A phenylalanine on one helix of the target, a bacterial DUF1778 domain-containing protein, lay where two helices of a 93-residue minibinder converged. Acidic residues sat beside it, and the site continued through a loop to a largely nonpolar helical face near the target's C-terminus.

Target sequence: MAETVNFTGSVDRDLLKRAKILAAKSDTSINALFNAELRYLVETFEAAEAGGNQNFRTLLDFSLGRIDDRLAMKTLGIDSDEDLFLLMAQAHLPMPRLPESSTRRMVDDLNALRS

Starting binder sequence: MSPNERRLFRAARRAVRSGRSDDPRLLRRIARLAAQFPESAMGRVERIFERAPDDDDRFDDLARFAEDEPTGRGAEFLKVLRRLRREYARRRR

Co-folded model of the target and the binder:
Amino acid sequence: MAETVNFTGSVDRDLLKRAKILAAKSDTSINALFNAELRYLVETFEAAEAGGNQNFRTLLDFSLGRIDDRLAMKTLGIDSDEDLFLLMAQAHLPMPRLPESSTRRMVDDLNALRS
Amino acid sequence: MSPNERRLFRAARRAVRSGRSDDPRLLRRIARLAAQFPESAMGRVERIFERAPDDDDRFDDLARFAEDEPTGRGAEFLKVLRRLRREYARRRR
């Protein structure tokens, strides 16, 4: 294990509370969760920069909400949202999040398409 | 092919063989997408693929599954599912 150091920061109170519950449920510590997530983030950004891969950069920008799905698809040269979904998963990037009310509306719209 | 994908392809094949799906290509497309969720979700997804009486019920159940997923992947899956269901409905008119 690499040598560790302490640092001081501020965190959203609700987020920290939820993270503590998650750590307890997963039989781990908040410190271990934090280091795992930070490592993943850093290694992901380093891979994008080291590779010079414009496709990965586009996927990262989409993941962070900097561009929408239409611009991401155009930049990647694809016309399939299935392909965008798969590329994001293969890159191990989280999808951008939507408000819960948006999600429910999408479910209702989908169910209304019943044939 | 990932283990999740292989598992869901088998469930999709069983649904087609038993007459509970009439669109095997659509089911394989959905299975490839759904396989991207964690292994812990595969039991529920597999049951949806196999148990739904028809593809309309399967779409309904998949939407509920995606809504229950706590990550943004559920929401993006819903977007793709809506487009796929629109295609499915159009072909059946």
């Amino acid at each position: 294990m690499a040598e560790t150091v302490n640092f001081t920061g501020s965190v959203d109170r609700d987020l920290l509370k939820r993270a503590k519950i998650l750590a307890a449920k997963s039989d781990t510590s908040i410190n271990a969760l934090f280091n795992a997530e930070l490592r993943y983030l850093v290694e992901t950004f380093e891979a994008a920069e080291a590779g010079g891969n414009q496709n990965f950069r586009t996927l990262l920008d989409f993941s962070l909400g900097r561009i929408d799905d239409r611009l991401a698809m155009k930049t990647l040269g694809i016309d399939s949202d299935e392909d965008l979904f798969l590329l994001m998963a293969q890159a191990h990037l989280p999808m951008p999040r939507l408000p819960e009310s948006s999600t429910r509306r999408m479910v209702d719209d989908l169910n209304a398409l019943r044939s | 092919m990932s283990p999740n994908e292989r598992r869901l392809f088998r469930a999709a094949r069983r649904a087609v063989r038993s007459g509970r799906s009439d669109d095997p290509r659509l089911l394989r497309r959905i299975a490839r997408l759904a396989a991207q969720f964690p292994e812990s979700a595969m039991g529920r997804v597999e049951r949806i693929f196999e148990r739904a009486p028809d593809d309309d019920d399967r779409f309904d159940d998949l939407a509920r599954f995606a809504e229950d997923e706590p990550t943004g992947r559920g929401a993006e899956f819903l977007k793709v599912l809506r487009r796929l269901r629109r295609e499915y409905a159009r072909r059946r008119r």

That phenylalanine, target F85, met binder helices 2 and 5, while binder helices 4 and 5 covered the target's last helix and tail. All structures and effects on binding described here were computed, not measured. Each mutant was compared with the running best, initially the starting design.

## Mutant 1: position 56

The replacement of D to Y at position 56, in binder helix 4, removed an aspartate that lay against target R114 and hydrogen-bonded to S115. The calculation disfavored it. No reliable pose emerged, but a bulky ring probably could not reproduce the aspartate's hydrogen bonds to the target's tail.

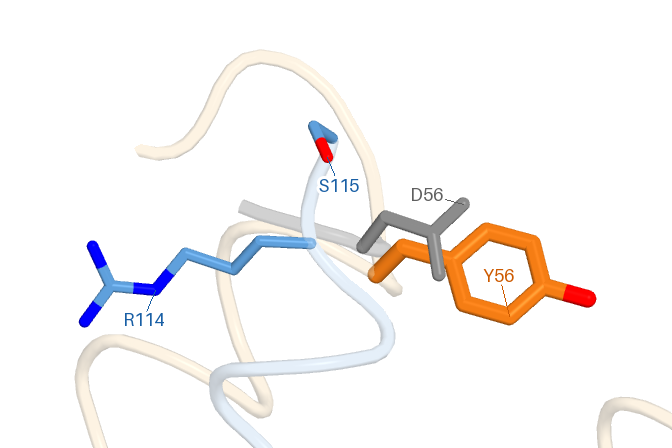
D to Y at position 56 beside target R114 and S115, with the old side chain gray, the new one orange and target residues blue. Only one of the repeated predictions is pictured each time, with dashes for its possible hydrogen bonds; some don't hold up in repeat predictions, and the text doesn't count them.

## Mutant 2: position 85

Binder R85, in helix 5, rested on target L110, L113 and the like-charged R114, and hydrogen-bonded to the L110 backbone. With R to L at position 85, the mutant underperformed in silico. Its placement was uncertain; losing the hydrogen bond may have outweighed any relief from repulsion.

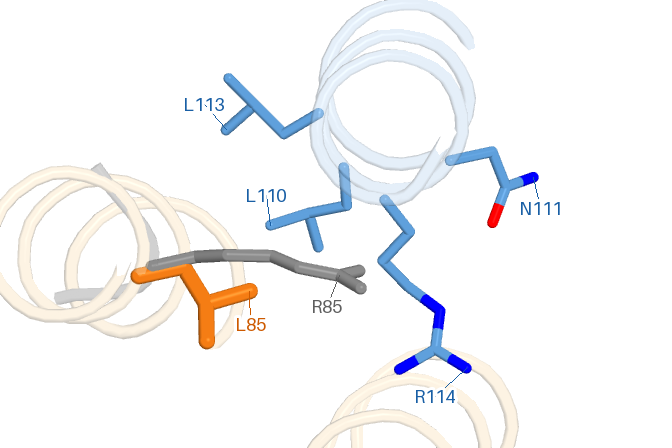
R to L at position 85, with target L110, N111, L113 and R114.

## Mutant 3: position 84

L to A at position 84 shortened a helix 5 residue that only grazed target E82. This mutant was disfavored and could not be placed with confidence. So marginal a contact hardly explained the loss, and the leucine may instead have supported the binder's own fold.

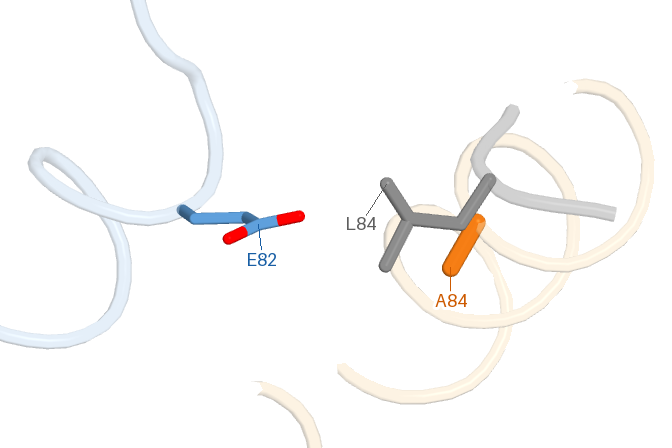
L to A at position 84, near target E82.

## Mutant 4: position 79

K to Y at position 79 replaced a helix 5 lysine that leaned on target M106. The mutant underperformed in the calculation, although the tyrosine kept M106 and reached target D81. A positive charge may have suited this acidic neighborhood better than extra contact area did.

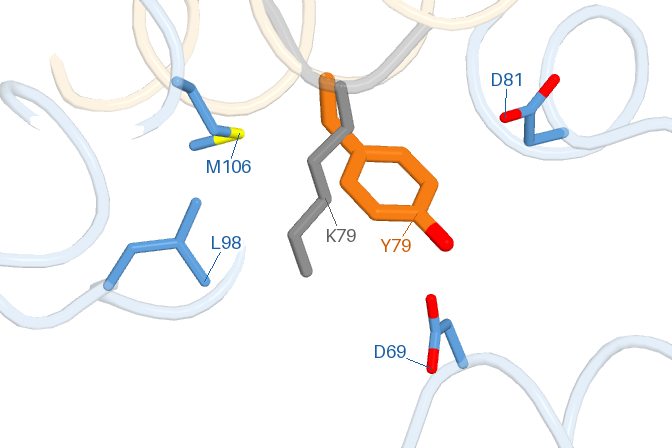
K to Y at position 79, among target D69, D81, L98 and M106.

## Mutant 5: position 73

Near the start of helix 5, binder R73 touched target F85 and A89 and hydrogen-bonded to the L93 backbone. R to V at position 73 was strongly disfavored. No dependable pose was available to explain why, though valine, branched close to the backbone, may have fitted this helical turn poorly.

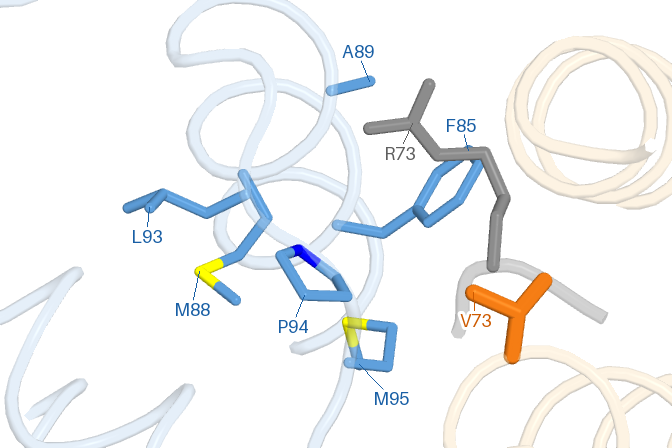
R to V at position 73, with target F85, A89 and L93 among the residues drawn.

## Mutant 6: position 80

V to Y at position 80 enlarged a helix 5 side chain that sat against target D81. The mutant underperformed badly in silico and had no well-defined binding mode. There was probably too little room between the helices for an aromatic ring.

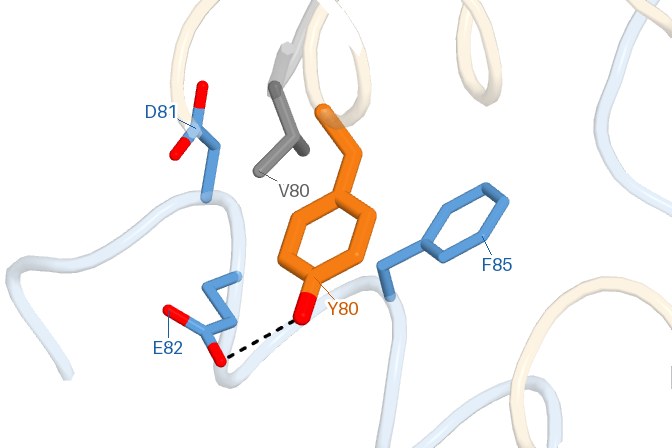
V to Y at position 80, facing target D81, E82 and F85.

## Mutant 7: position 63

In helix 4, the methyl group of binder A63 met target L110. The calculation heavily disfavored A to Y at position 63 and left the complex unresolved. An alanine in direct contact often marks a close approach, which tyrosine could have wedged apart.

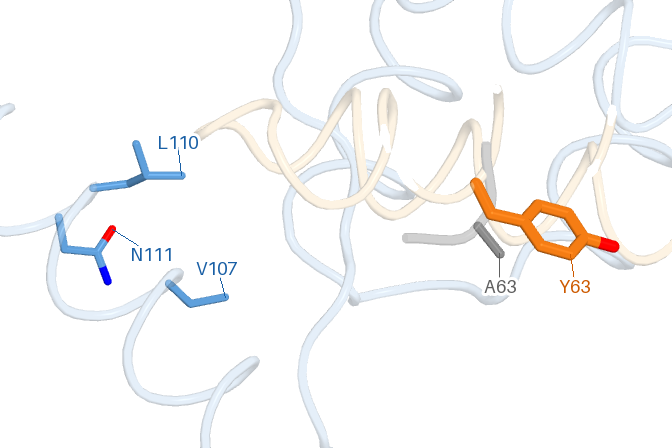
A to Y at position 63, with target V107, L110 and N111.

## Mutant 8: position 63

A to S at position 63 added only a hydroxyl to the same contact with target L110. It too was strongly disfavored, again without a trustworthy pose. Burying a hydroxyl against leucine is costly, and the two replacements together suggested a need for a side chain both small and nonpolar.

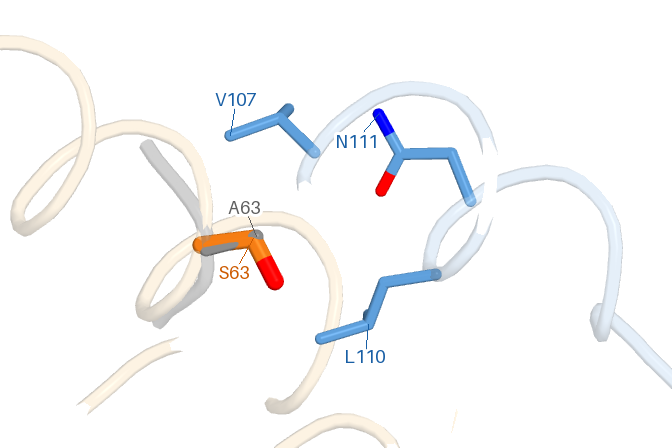
A to S at position 63, overlaid on the earlier design's pose beside target V107, L110 and N111.

## Mutant 9: position 60

Binder D60, in helix 4, formed a salt bridge with target R114. D to E at position 60 kept the charge and added a methylene. The mutant underperformed in silico. Its geometry remained uncertain, but the ion pair may have depended on reach as well as charge.

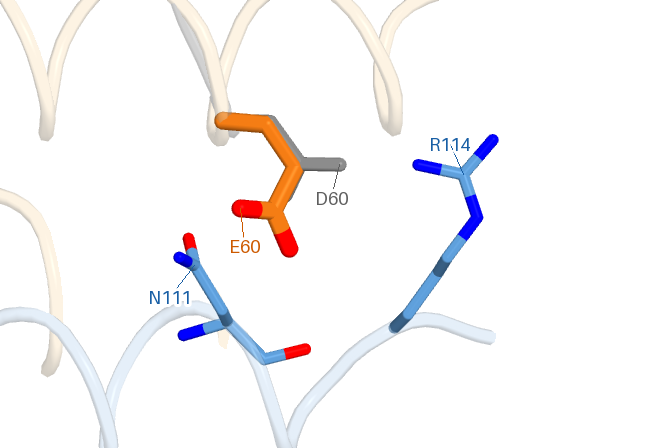
D to E at position 60, overlaid on the earlier design's pose with target N111 and R114.

## Mutant 10: position 77

F to I at position 77 removed a helix 5 ring that contacted target F85. The calculation disfavored this by a wide margin and gave no convincing arrangement. Hydrophobicity alone seemed insufficient, perhaps because isoleucine could not supply an aromatic contact.

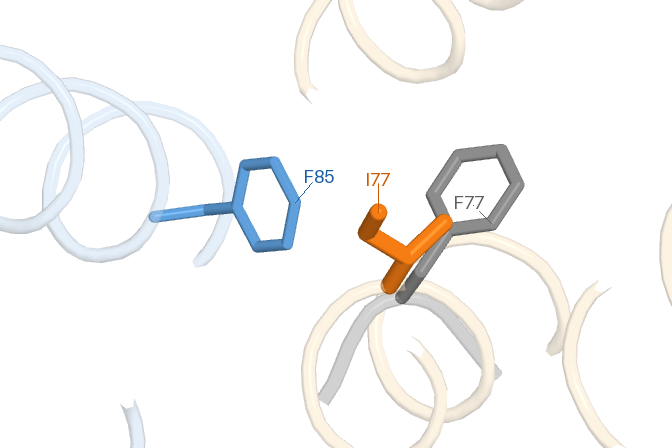
F to I at position 77, superimposed on the earlier design's pose next to target F85.

## Mutant 11: position 84

L to R at position 84 put a positive charge where leucine had brushed target E82. The mutant fell far below the running best in silico, and no secure pose supported a new salt bridge. As with alanine, disturbed packing within the binder was plausible, here perhaps aggravated by burying a charge.

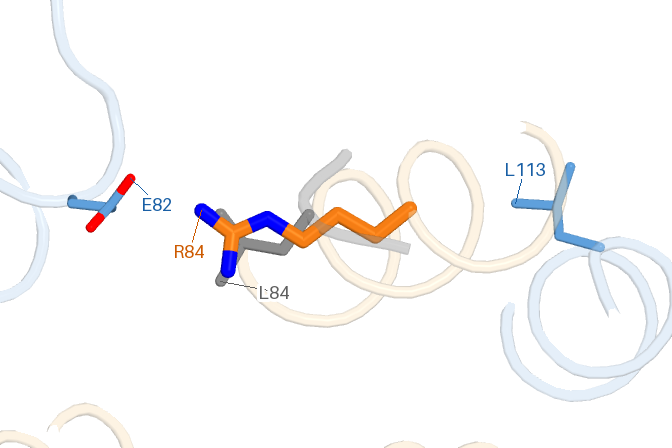
L to R at position 84, overlaid on the earlier design's pose with target E82 and L113.

## Mutant 12: position 73

R to P at position 73 again removed the arginine that reached target F85, A89 and L93. The calculation was essentially indifferent, and the running best stood. Proline retained only F85, so the arginine's other contacts appeared dispensable. Proline is often comfortable in a helix's first turn, and backbone preference may explain why it fared differently from valine.

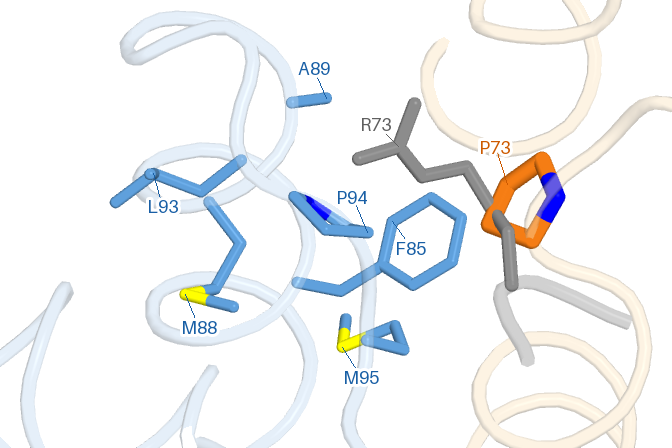
R to P at position 73, near target F85, A89, L93 and their neighbors.

## Mutant 13: position 29

From helix 2, binder R29 made a salt bridge to target E82. R to N at position 29 underperformed severely in silico, leaving the binder's placement in doubt. Short and neutral, asparagine presumably could not replace that ion pair.

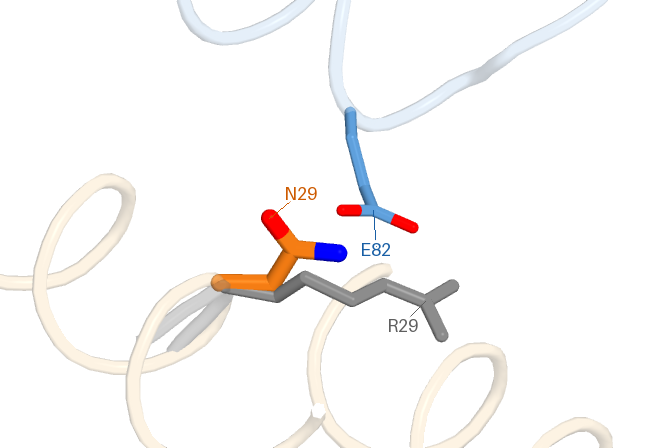
R to N at position 29, superimposed on the earlier design's pose opposite target E82.

## Mutant 14: position 76

Binder E76, in helix 5, lay against target F85 and M95, close to the like charge of D69. E to Y at position 76 was strongly favored by the calculation, and this mutant became the running best. Tyrosine kept F85 and M95 and also contacted target F62 and D69. It probably helped in two ways, removing repulsion between carboxylates and filling a mostly nonpolar recess with a ring.

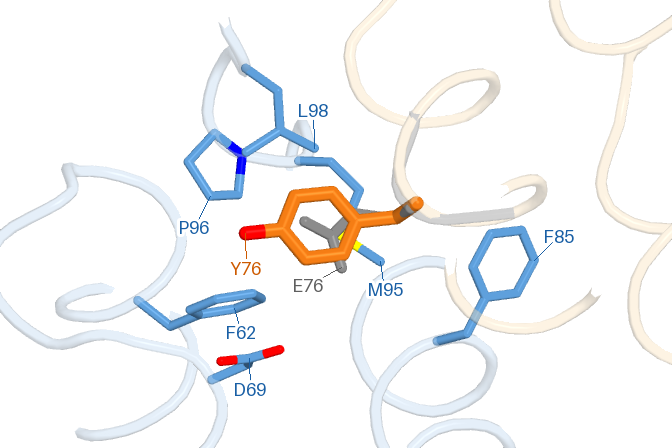
E to Y at position 76, among target F62, D69, F85, M95, P96 and L98.

## Mutant 15: position 75

With Y76 retained, A to D at position 75 altered the adjacent binder residue, which touched target L98. The mutant outperformed the running best in silico and took its place. Aspartate kept that contact, reached target T103, formed a salt bridge with R97 and hydrogen-bonded to the L98 backbone. The backbone of binder P70 also gained a hydrogen bond to R97. These polar links likely secured the target's loop against the binder.

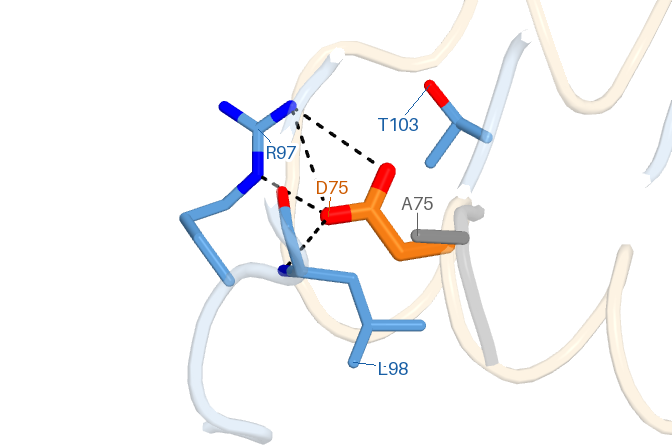
A to D at position 75, with target R97, L98 and T103.

## Mutant 16: position 76

Y to E at position 76 restored glutamate while keeping D75. The tyrosine had by then engaged target F62, D69, F85, M95, P96 and L98. The calculation strongly disfavored the reversal. Glutamate held only F85 and M95, suggesting that D75 could not compensate for the ring's broader fit.

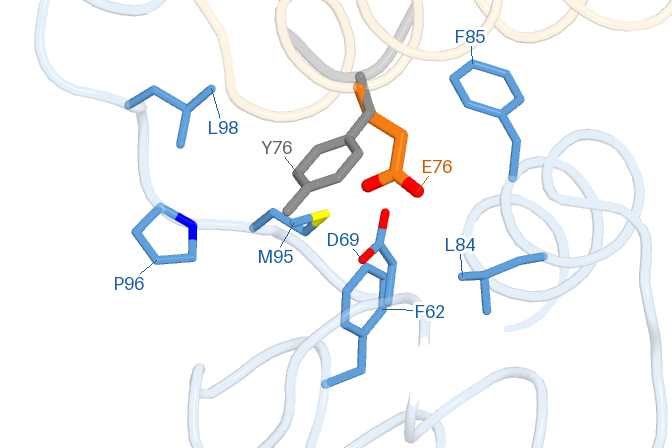
Y to E at position 76, with target residues including F62, D69, F85 and M95.

## Mutant 17: position 83

R to E at position 83 reversed a helix 5 charge that had paired with target D81 and E82. The mutant was neither favored nor disfavored and was not carried forward. Glutamate made no persistent contact with the target, but binder K79 acquired a salt bridge to D81, which may have offset the loss.

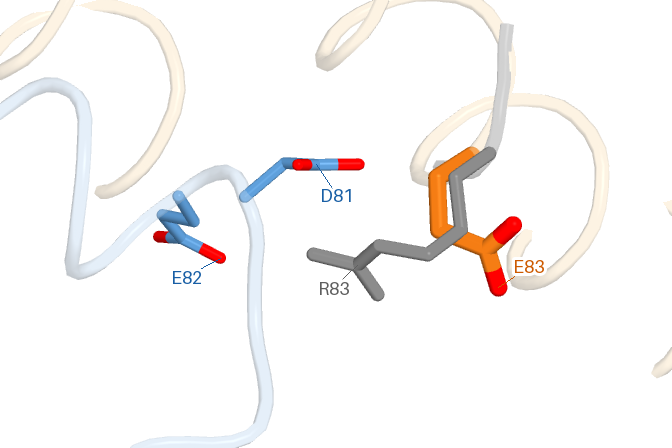
R to E at position 83, beside target D81 and E82.

## Mutant 18: position 85

R to P at position 85 removed the arginine lying across target L110, L113 and R114. In silico, the mutant underperformed by a large margin. Proline had no lasting contact with the target, and binder D56 and D57 lost interactions with the target's tail. Beyond removing a hydrogen bond, as leucine had, proline probably distorted helix 5.

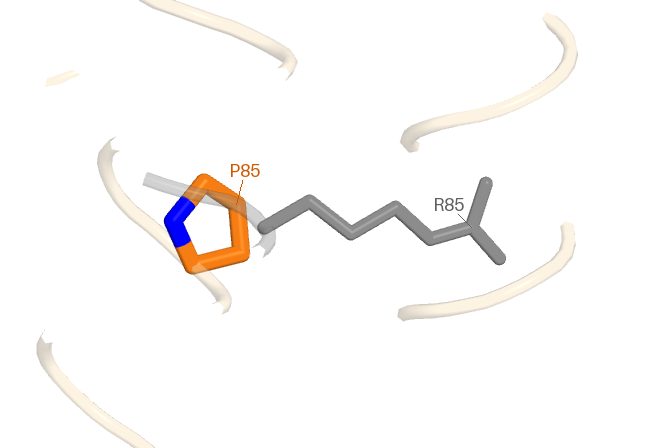
R to P at position 85, with the old binder overlaid on the new pose and no target residue near enough to draw.

## Mutant 19: position 82

Binder R82, in helix 5, touched target M106 and L110 and formed a salt bridge with D109. The calculation disfavored R to P at position 82. Proline still touched these residues, but the salt bridge vanished and binder L78 lost contact with M106 and L110. Both the missing charge and helical strain could have contributed.

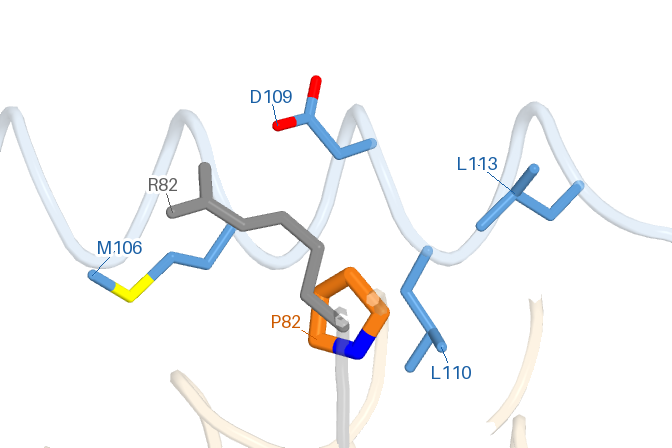
R to P at position 82, with target M106, D109, L110 and L113.

## The resulting design

The best design overall was mutant 15, which carried E to Y at position 76 and A to D at position 75. It far outperformed the start in silico, and its interface was predicted with confidence.

Final binder sequence: MSPNERRLFRAARRAVRSGRSDDPRLLRRIARLAAQFPESAMGRVERIFERAPDDDDRFDDLARFAEDEPTGRGDYFLKVLRRLRREYARRRR

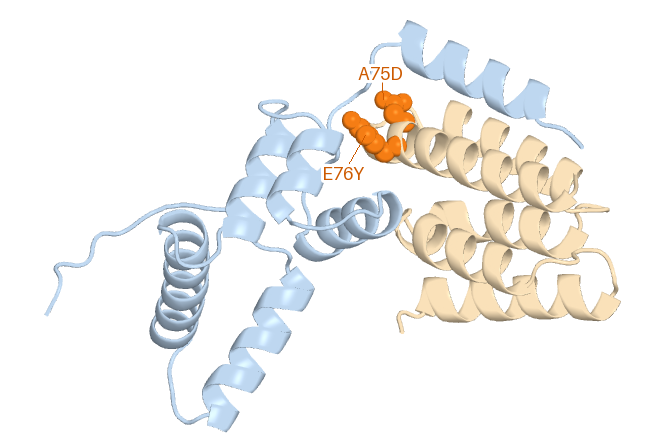
The whole final complex, with the target pale blue, the binder pale orange and binder D75 and Y76 as orange spheres.

## What the target wanted

The predictions favored an interface centered on binder helix 5. They preferred tyrosine at position 76, among target F62, F85 and M95, and phenylalanine at 77, against F85. Beside these rings, aspartate at 75 complemented target R97 and the adjoining loop backbone. Binder L78 and L81 covered the target's last helix, although neither was varied.

Around this center, the calculation favored arginine at 29 opposite target E82, aspartates at 56 and 60 along the target's tail, lysine at 79, and arginine at 85 against the backbone of target L110. Arginine at 82 paired with target D109 but was compared only with proline. Not every modelled contact was needed, since position 83 tolerated charge reversal and position 73 accepted proline, though not valine.

The predictions argued against bulk at positions 63 and 80, a hydroxyl at 63, an acid at 76 near target D69, and proline within the body of helix 5. They also favored keeping binder L84, despite its minimal contact with the target.